Researcher: The target is a GNAT-family acetyltransferase from Pseudomonadota. Its site is a largely helical, arginine-rich surface bordered by strands and loops.

The target sequence is: MLQRTPLATEAMYLMMRRVFADMGYRRYEWKCDALNAPSRAAATRLGFQFEGIFRQALVYKGRNRDTAWFSIIDAEWPALQTAFEKWLAPENFDKDGQQIRRLADFR

The starting antibody Fv is: VH: QVQLVQSGAEVKKPGASVKVSCKASGYTSKYYFINWVRQAPGQGLEWMGDINFNNGELQYDKKFQGRVTMTRDTSISTAYMELSRLRSDDTAVYYCARAENESDDSYNFDVWGQGTTVTVSS VL: DIQMTQSPSFLSASVGDRVTITCRASQGISSYLAWYQQKPEKAPKRLIYAADRLASGVPSRFSGSGSGTEFTLTISSLQPEDFATYYCQQGSYFPITFGQGTKLEIK

In silico complex, binder last:
Amino acid sequence: MLQRTPLATEAMYLMMRRVFADMGYRRYEWKCDALNAPSRAAATRLGFQFEGIFRQALVYKGRNRDTAWFSIIDAEWPALQTAFEKWLAPENFDKDGQQIRRLADFR
Amino acid sequence: QVQLVQSGAEVKKPGASVKVSCKASGYTSKYYFINWVRQAPGQGLEWMGDINFNNGELQYDKKFQGRVTMTRDTSISTAYMELSRLRSDDTAVYYCARAENESDDSYNFDVWGQGTTVTVSS
Amino acid sequence: DIQMTQSPSFLSASVGDRVTITCRASQGISSYLAWYQQKPEKAPKRLIYAADRLASGVPSRFSGSGSGTEFTLTISSLQPEDFATYYCQQGSYFPITFGQGTKLEIK
């Protein structure tokens, strides 16, 4: 499972760059189970803005599940792109591969 | 060094409300969650809810739904928890705690306030 | 809601002992588990996050392991300052929940 590793963050960055810069889209969306704490935190770390809860959006194991929706819009992307690129730079990682500064610190 | 500093102890009567503040210092980002966790005398930790400090998004434990209000003021880096219609079993130490991702995969609390004792007695 | 059950609830051990505290989740939480130490009249202090990652400034005698529903905190060589109550916490689904605690006394 890809997590908040440099590789996983770089994959997300490259996808968003393609969507905004290459394809000219106006928004990039993130959705998850409303009760999923790690996903809510990940969306926050990556710069997504919360938009709302779709009540009873899915049925899972016989129960209704709410969906939390987040997005990044084109006006937000240039600042986020800069933050991603600074965070991903080799000088932000020590000899053990650990980040020196957090992604949020570049925004 | 990040610190969370909470308001002072409170003594309240049943039926009253209490509002506890939690001020963050030593930190320049707003991209974190402030959680409220209480601990009754001699008891364990009980999560009450959280607020996304950046955008105000809330999660409340259903046990407190309708009695708890969590807010924040980004201009003074302060979060608030207000608990209404107090009962004697609301007597506890109330902690604020920060949840922030640092390339980890879980929702956990890296910095805790010193706690605010709230005593509810007739 | 995910219930977290710790065992034992009470533990007495000697300086130098290896001690192990177990935490069980009522449903799978992947590796989204943290361990906290709390001394009398003090706020909790994070020891371990993401099941097995040592928090900054925490002595290396503390370690964590497990995934899914079974998790373990180990203190490899107990020190006098380790007298405290220990809590596990799942961070997978809201509401966030804690184990009931394990009180560790040093003989």

How do they meet?

Modeller: All structures and binding outcomes here are computed, not measured. Antibody residues carry H: or L: for heavy or light, numbered sequentially along each chain; target residues have no prefix. H:Asp50 and H:Glu57 form salt bridges with Arg40, and H:Phe33 lies against it. Acidic residues in CDR-H3 reach Arg4 and Arg102, while CDR-L3 makes backbone hydrogen bonds with Leu35 and Ala37.

Researcher: What does H:N101P+L:F94L do? H:Asn101 only grazes Arg4, Ala41, Arg45 and Arg102, while L:Phe94 rests against Leu35, Ala37 and Arg40.

Modeller: Predicted affinity rises, and this variant becomes the template for further substitutions. H:Pro101 settles against Ala41, Thr44 and Arg45. L:Leu94 loses Ala37 but keeps the other contacts, including the backbone bond to Leu35. Proline may fit the helix and stiffen the loop, though this pair alone cannot assign credit.

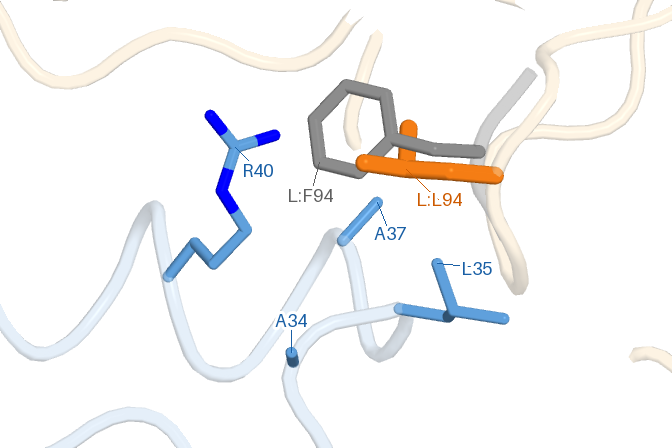
L:F94L, with the old side chain gray, the new one orange, and target Ala34, Leu35, Ala37 and Arg40 blue. Throughout, dashed lines are the polar contacts of just the one model drawn; the text goes by what most predictions agree on, which may be fewer bonds.

Researcher: And H:E102Q+L:Y93T? H:Glu102 touches Arg102 and has backbone hydrogen bonds with Arg4 and Arg45; L:Tyr93 hydrogen-bonds to Asp33 and touches Leu35.

Modeller: Predicted affinity falls sharply, so the template stays. The variant cannot be placed reliably, leaving its contacts unknown. Losing the negative charge, the aromatic ring or both could be responsible.

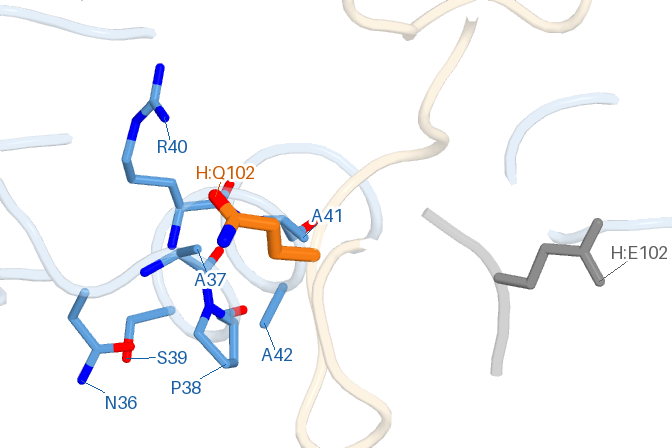
H:E102Q, overlaid on the template's pose, near target Asn36 through Ala42.

Researcher: H:Asp105 lies against Arg4 and forms a salt bridge with it. What about H:D105T?

Modeller: Predicted affinity is about unchanged, and aspartate stays. Threonine only brushes Arg4 and Pro38, suggesting that this salt bridge contributes little.

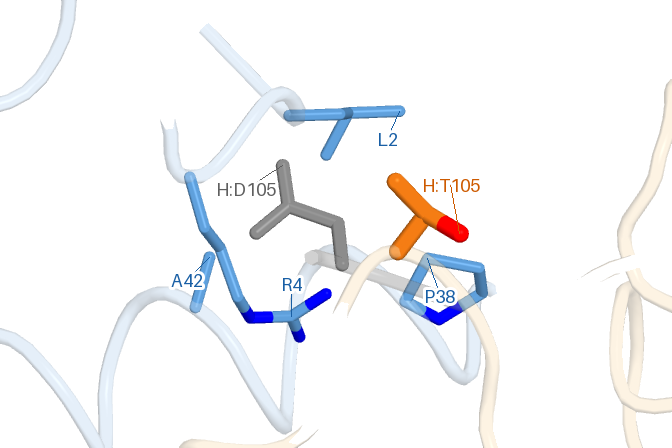
H:D105T beside target Leu2, Arg4, Pro38 and Ala42.

Researcher: What if L:L94F restores phenylalanine where leucine touches Leu35 and Arg40?

Modeller: It is predicted to bind about equally well, and the template keeps leucine. The ring regains Ala37 and H:Glu57 engages Arg40 more closely, while H:Asp105 loses its salt bridge. Since this variant differs from the start only by H:N101P, proline appears to explain the earlier gain.

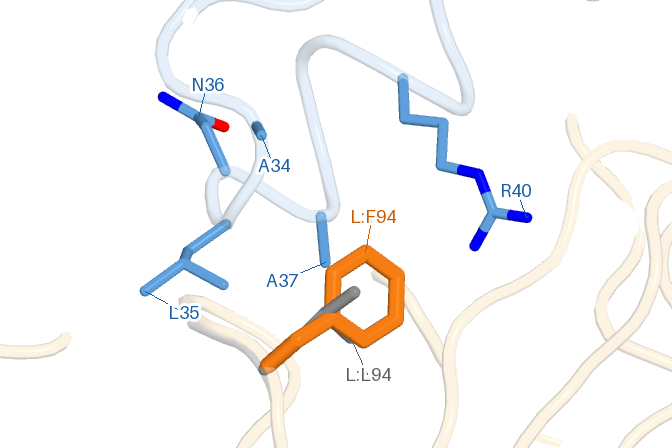
L:L94F beside target Ala34 through Ala37 and Arg40.

Researcher: How does H:D104S fare? The aspartate has a backbone hydrogen bond with Arg4.

Modeller: Predicted affinity holds level, and the substitution is not kept. Serine preserves that bond, and H:Pro101 gains a backbone bond to Arg4. A backbone contact plausibly tolerates either side chain.

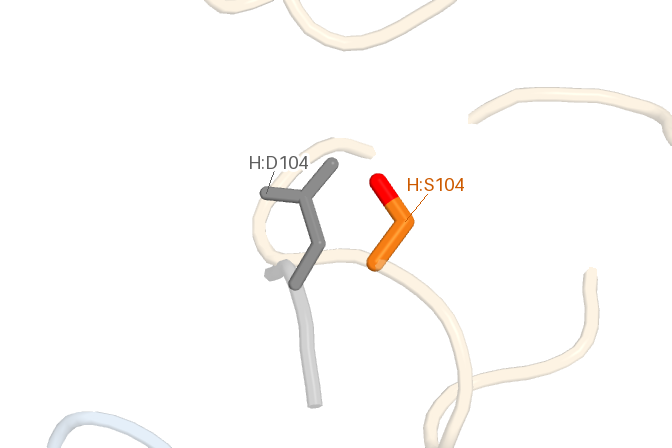
H:D104S, with the template overlaid on the new pose and no target residue close enough to draw.

Researcher: H:Asn55 rests against Phe50. What happens with H:N55D?

Modeller: The variant is predicted to bind better and becomes the template. Aspartate keeps that contact and adds a hydrogen bond to the Phe50 backbone. A carboxylate is a strong acceptor for a backbone NH, which probably helps without requiring extra room.

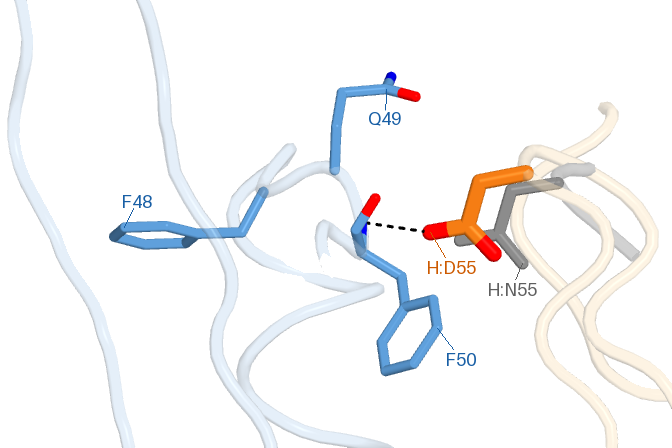
H:N55D beside target Phe48, Gln49 and Phe50.

Researcher: And H:D50N, where aspartate forms a salt bridge with Arg40?

Modeller: Predicted affinity falls steeply, so aspartate remains. Asparagine makes no lasting target contact. The hydrogen bond from H:Asn54 to Gln49 also disappears, although L:Leu94 reaches Ala37. Aspartate and asparagine are similar in size, so charge pairing with Arg40 is probably what matters.

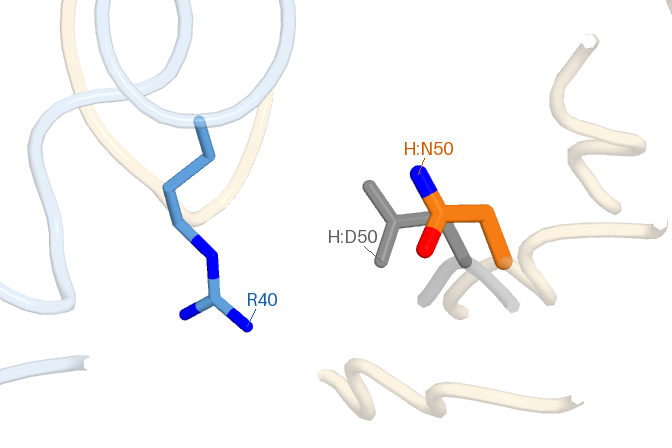
H:D50N beside target Arg40.

Researcher: H:Asn108 has no persistent contact with the target. What does H:N108D do?

Modeller: Predicted affinity rises, making this the template. Aspartate has no persistent contact either; elsewhere, H:Asp105 gains Pro38 and H:Phe33 loses Ala41. These contacts do not clearly explain the gain. Longer-range attraction to the arginines or a shift in loop shape might.

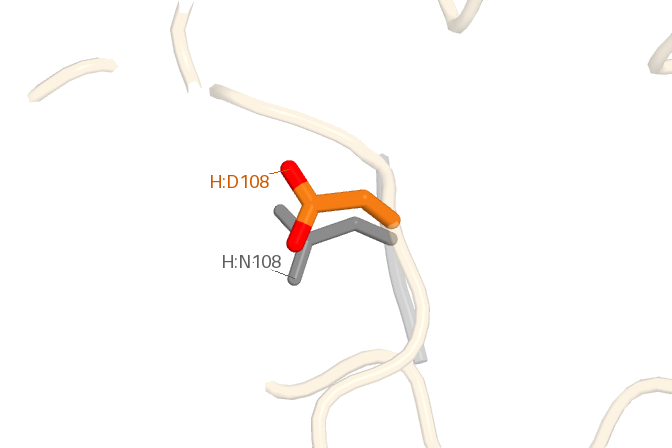
H:N108D, with no target residue close enough to draw.

Researcher: H:Asn52 hydrogen-bonds to Thr44. What about lengthening it with H:N52Q?

Modeller: There is little change in predicted affinity, and the template stands. Glutamine keeps the bond and lies against Thr44. H:Tyr27 gains a hydrogen bond to target Asp105, but H:Asn54 loses its bond to Gln49, so the effects may cancel.

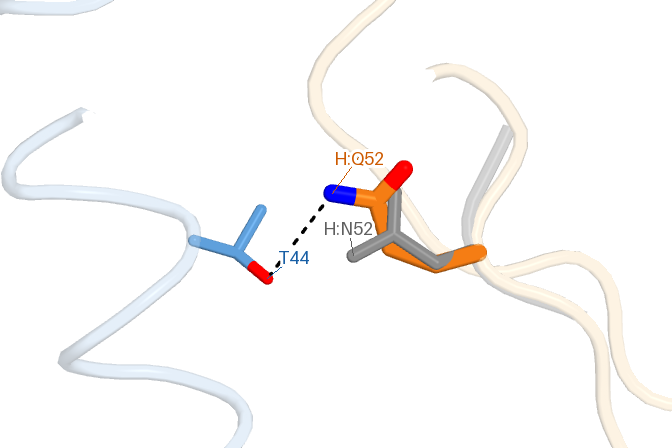
H:N52Q beside target Thr44.

Researcher: What if H:D50Y puts tyrosine in place of the aspartate paired with Arg40?

Modeller: That variant is predicted to bind worse and is set aside. Tyrosine hydrogen-bonds to Arg40, but the salt bridge is gone. H:Phe33 trades Arg40 for Ala41, and CDR-H2 loses contacts with Gln49 and Phe70. As with asparagine, a neutral polar group seems unable to replace the charge.

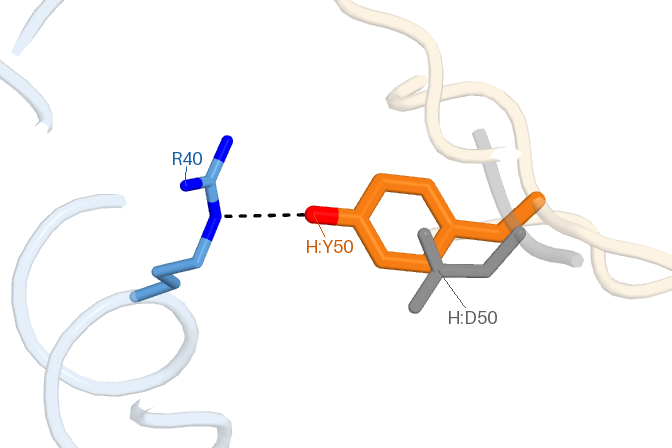
H:D50Y beside target Arg40.

Researcher: And H:Y27F, where tyrosine just skims target Asp105?

Modeller: Predicted affinity is essentially the same, and tyrosine stays. Phenylalanine makes no stable contact. Neighbouring H:Thr28 gains hydrogen bonds to target Arg102 and Asp105, while L:Tyr93 loses its bond to Arg63. The H:Tyr27 hydroxyl appears dispensable.

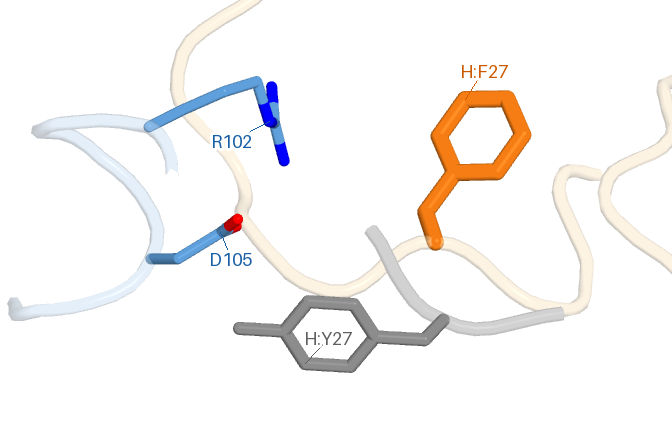
H:Y27F beside target Arg102 and Asp105.

Researcher: L:Leu94 still touches Leu35 and Arg40. How does L:L94F fare on the current template?

Modeller: Here predicted affinity falls, so leucine is retained. Phenylalanine again adds Ala37, and H:Phe33 and H:Glu57 gain contact with Ala41 and Arg40, respectively. However, H:Gln59 loses Arg40, H:Glu57 loses Phe70, and H:Asn54 loses its bond to Gln49. The same substitution is neutral before H:N55D+H:N108D, so the ring may disturb a CDR-H2 arrangement particular to this template.

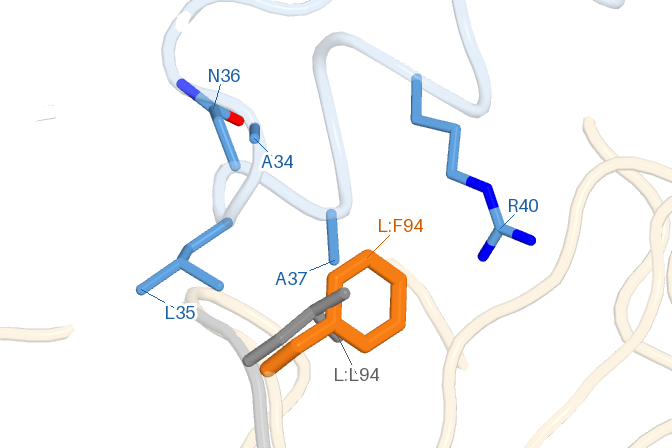
L:L94F near target Ala34, Leu35, Asn36, Ala37 and Arg40.

Researcher: H:Phe33 lies across Arg40 and Thr44. What follows from H:F33S?

Modeller: It is predicted to bind far worse and is not carried forward. Serine has no lasting hold on the target. The H:Asp50 salt bridge with Arg40 disappears, as do contacts with Ala34 and Ala104, and a new salt bridge from H:Asp104 to Arg45 does not compensate. The ring probably both covers the helix and positions Arg40 for pairing.

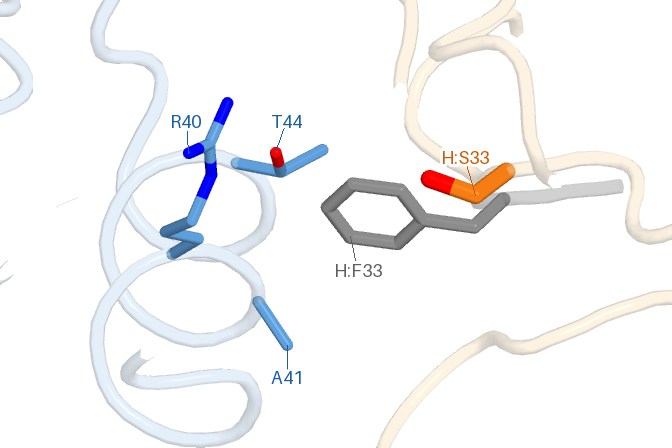
H:F33S beside target Arg40, Ala41 and Thr44.

Researcher: What about H:P101Y+L:S92F? The proline sits against Ala41, Thr44 and Arg45, and the serine bonds backbone to backbone with Ala37.

Modeller: Predicted affinity falls a long way, leaving the template unchanged. Both new residues keep those contacts, while H:Asp105 loses Pro38 and H:Phe33 gains Ala41, which hardly explains so large a drop. Crowding or lost loop rigidity could contribute, but neither substitution can be singled out.

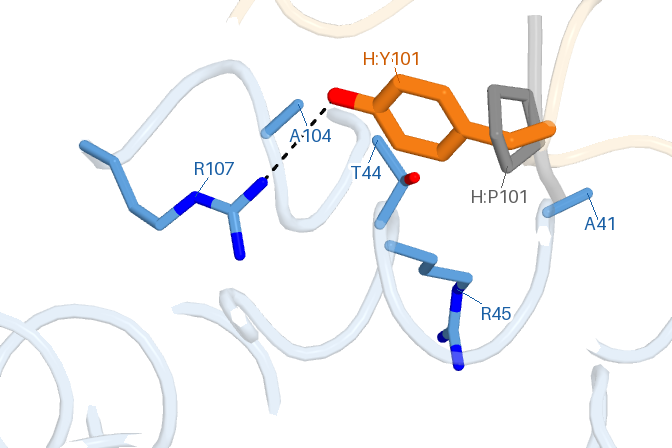
H:P101Y among target Ala41, Thr44, Arg45, Ala104 and Arg107.

Researcher: And H:S103P+L:S30D? H:Ser103 lightly brushes Gln3, Arg4, Thr9 and Arg45, while L:Ser30 has no regular target partner.

Modeller: Predicted affinity scarcely moves, and neither substitution is kept. Proline rests against Arg45 and Gln99, while L:Asp30 finds no partner. H:Tyr27 gains a hydrogen bond to target Asp105 and L:Tyr93 loses its bond to Arg63, so gains and losses may balance.

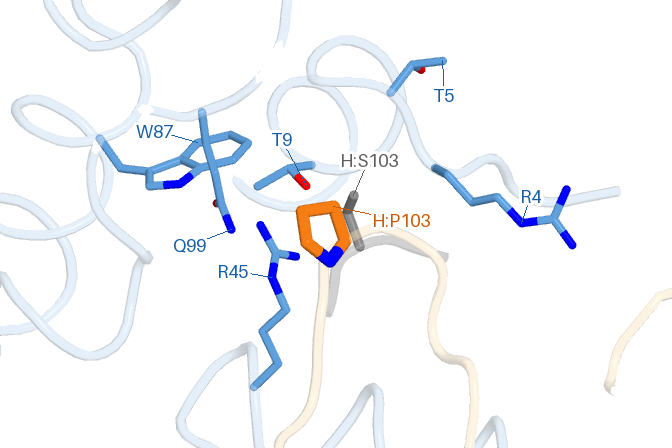
H:S103P among target Arg4, Thr5, Thr9, Arg45, Trp87 and Gln99.

Researcher: Which design comes out best overall?

Modeller: The template carrying H:N55D+H:N101P+H:N108D+L:F94L, which is predicted to bind far better than the start and has a confidently modelled interface.

Its sequence is: VH: QVQLVQSGAEVKKPGASVKVSCKASGYTSKYYFINWVRQAPGQGLEWMGDINFNDGELQYDKKFQGRVTMTRDTSISTAYMELSRLRSDDTAVYYCARAEPESDDSYDFDVWGQGTTVTVSS VL: DIQMTQSPSFLSASVGDRVTITCRASQGISSYLAWYQQKPEKAPKRLIYAADRLASGVPSRFSGSGSGTEFTLTISSLQPEDFATYYCQQGSYLPITFGQGTKLEIK

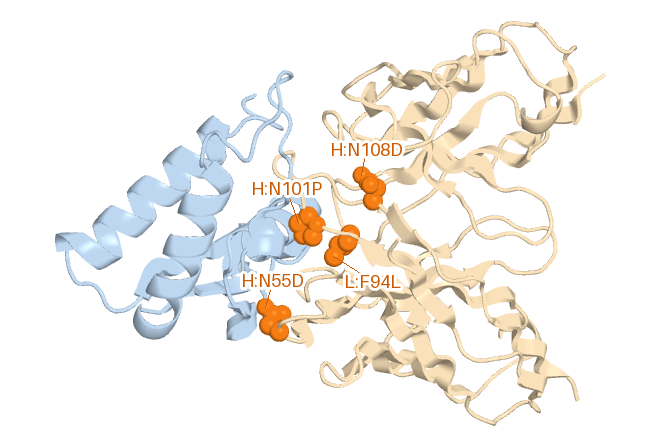
The final complex, with the target pale blue, the binder pale orange, and side chains that differ from the start as orange spheres.

Researcher: What does this target want from a binder?

Modeller: The predictions favor enclosing Arg40 with a carboxylate at H:50 and a large hydrophobic side chain, here phenylalanine, at H:33. They favor proline at H:101 against the helix, aspartate at H:55 to accept a hydrogen bond from the Phe50 backbone, and aspartate at H:108 despite its lack of direct contact. With those in place, leucine suits L:94 better than phenylalanine.

The tested substitutions at H:27, H:52, H:104 and H:105 make little predicted difference, so not every charge or added contact counts. The predictions argue against neutralizing H:Asp50 or shrinking H:Phe33 to serine. On the evidence of paired substitutions only, they also argue against replacing H:Glu102 and L:Tyr93 together, or putting bulky aromatics at both H:101 and L:92.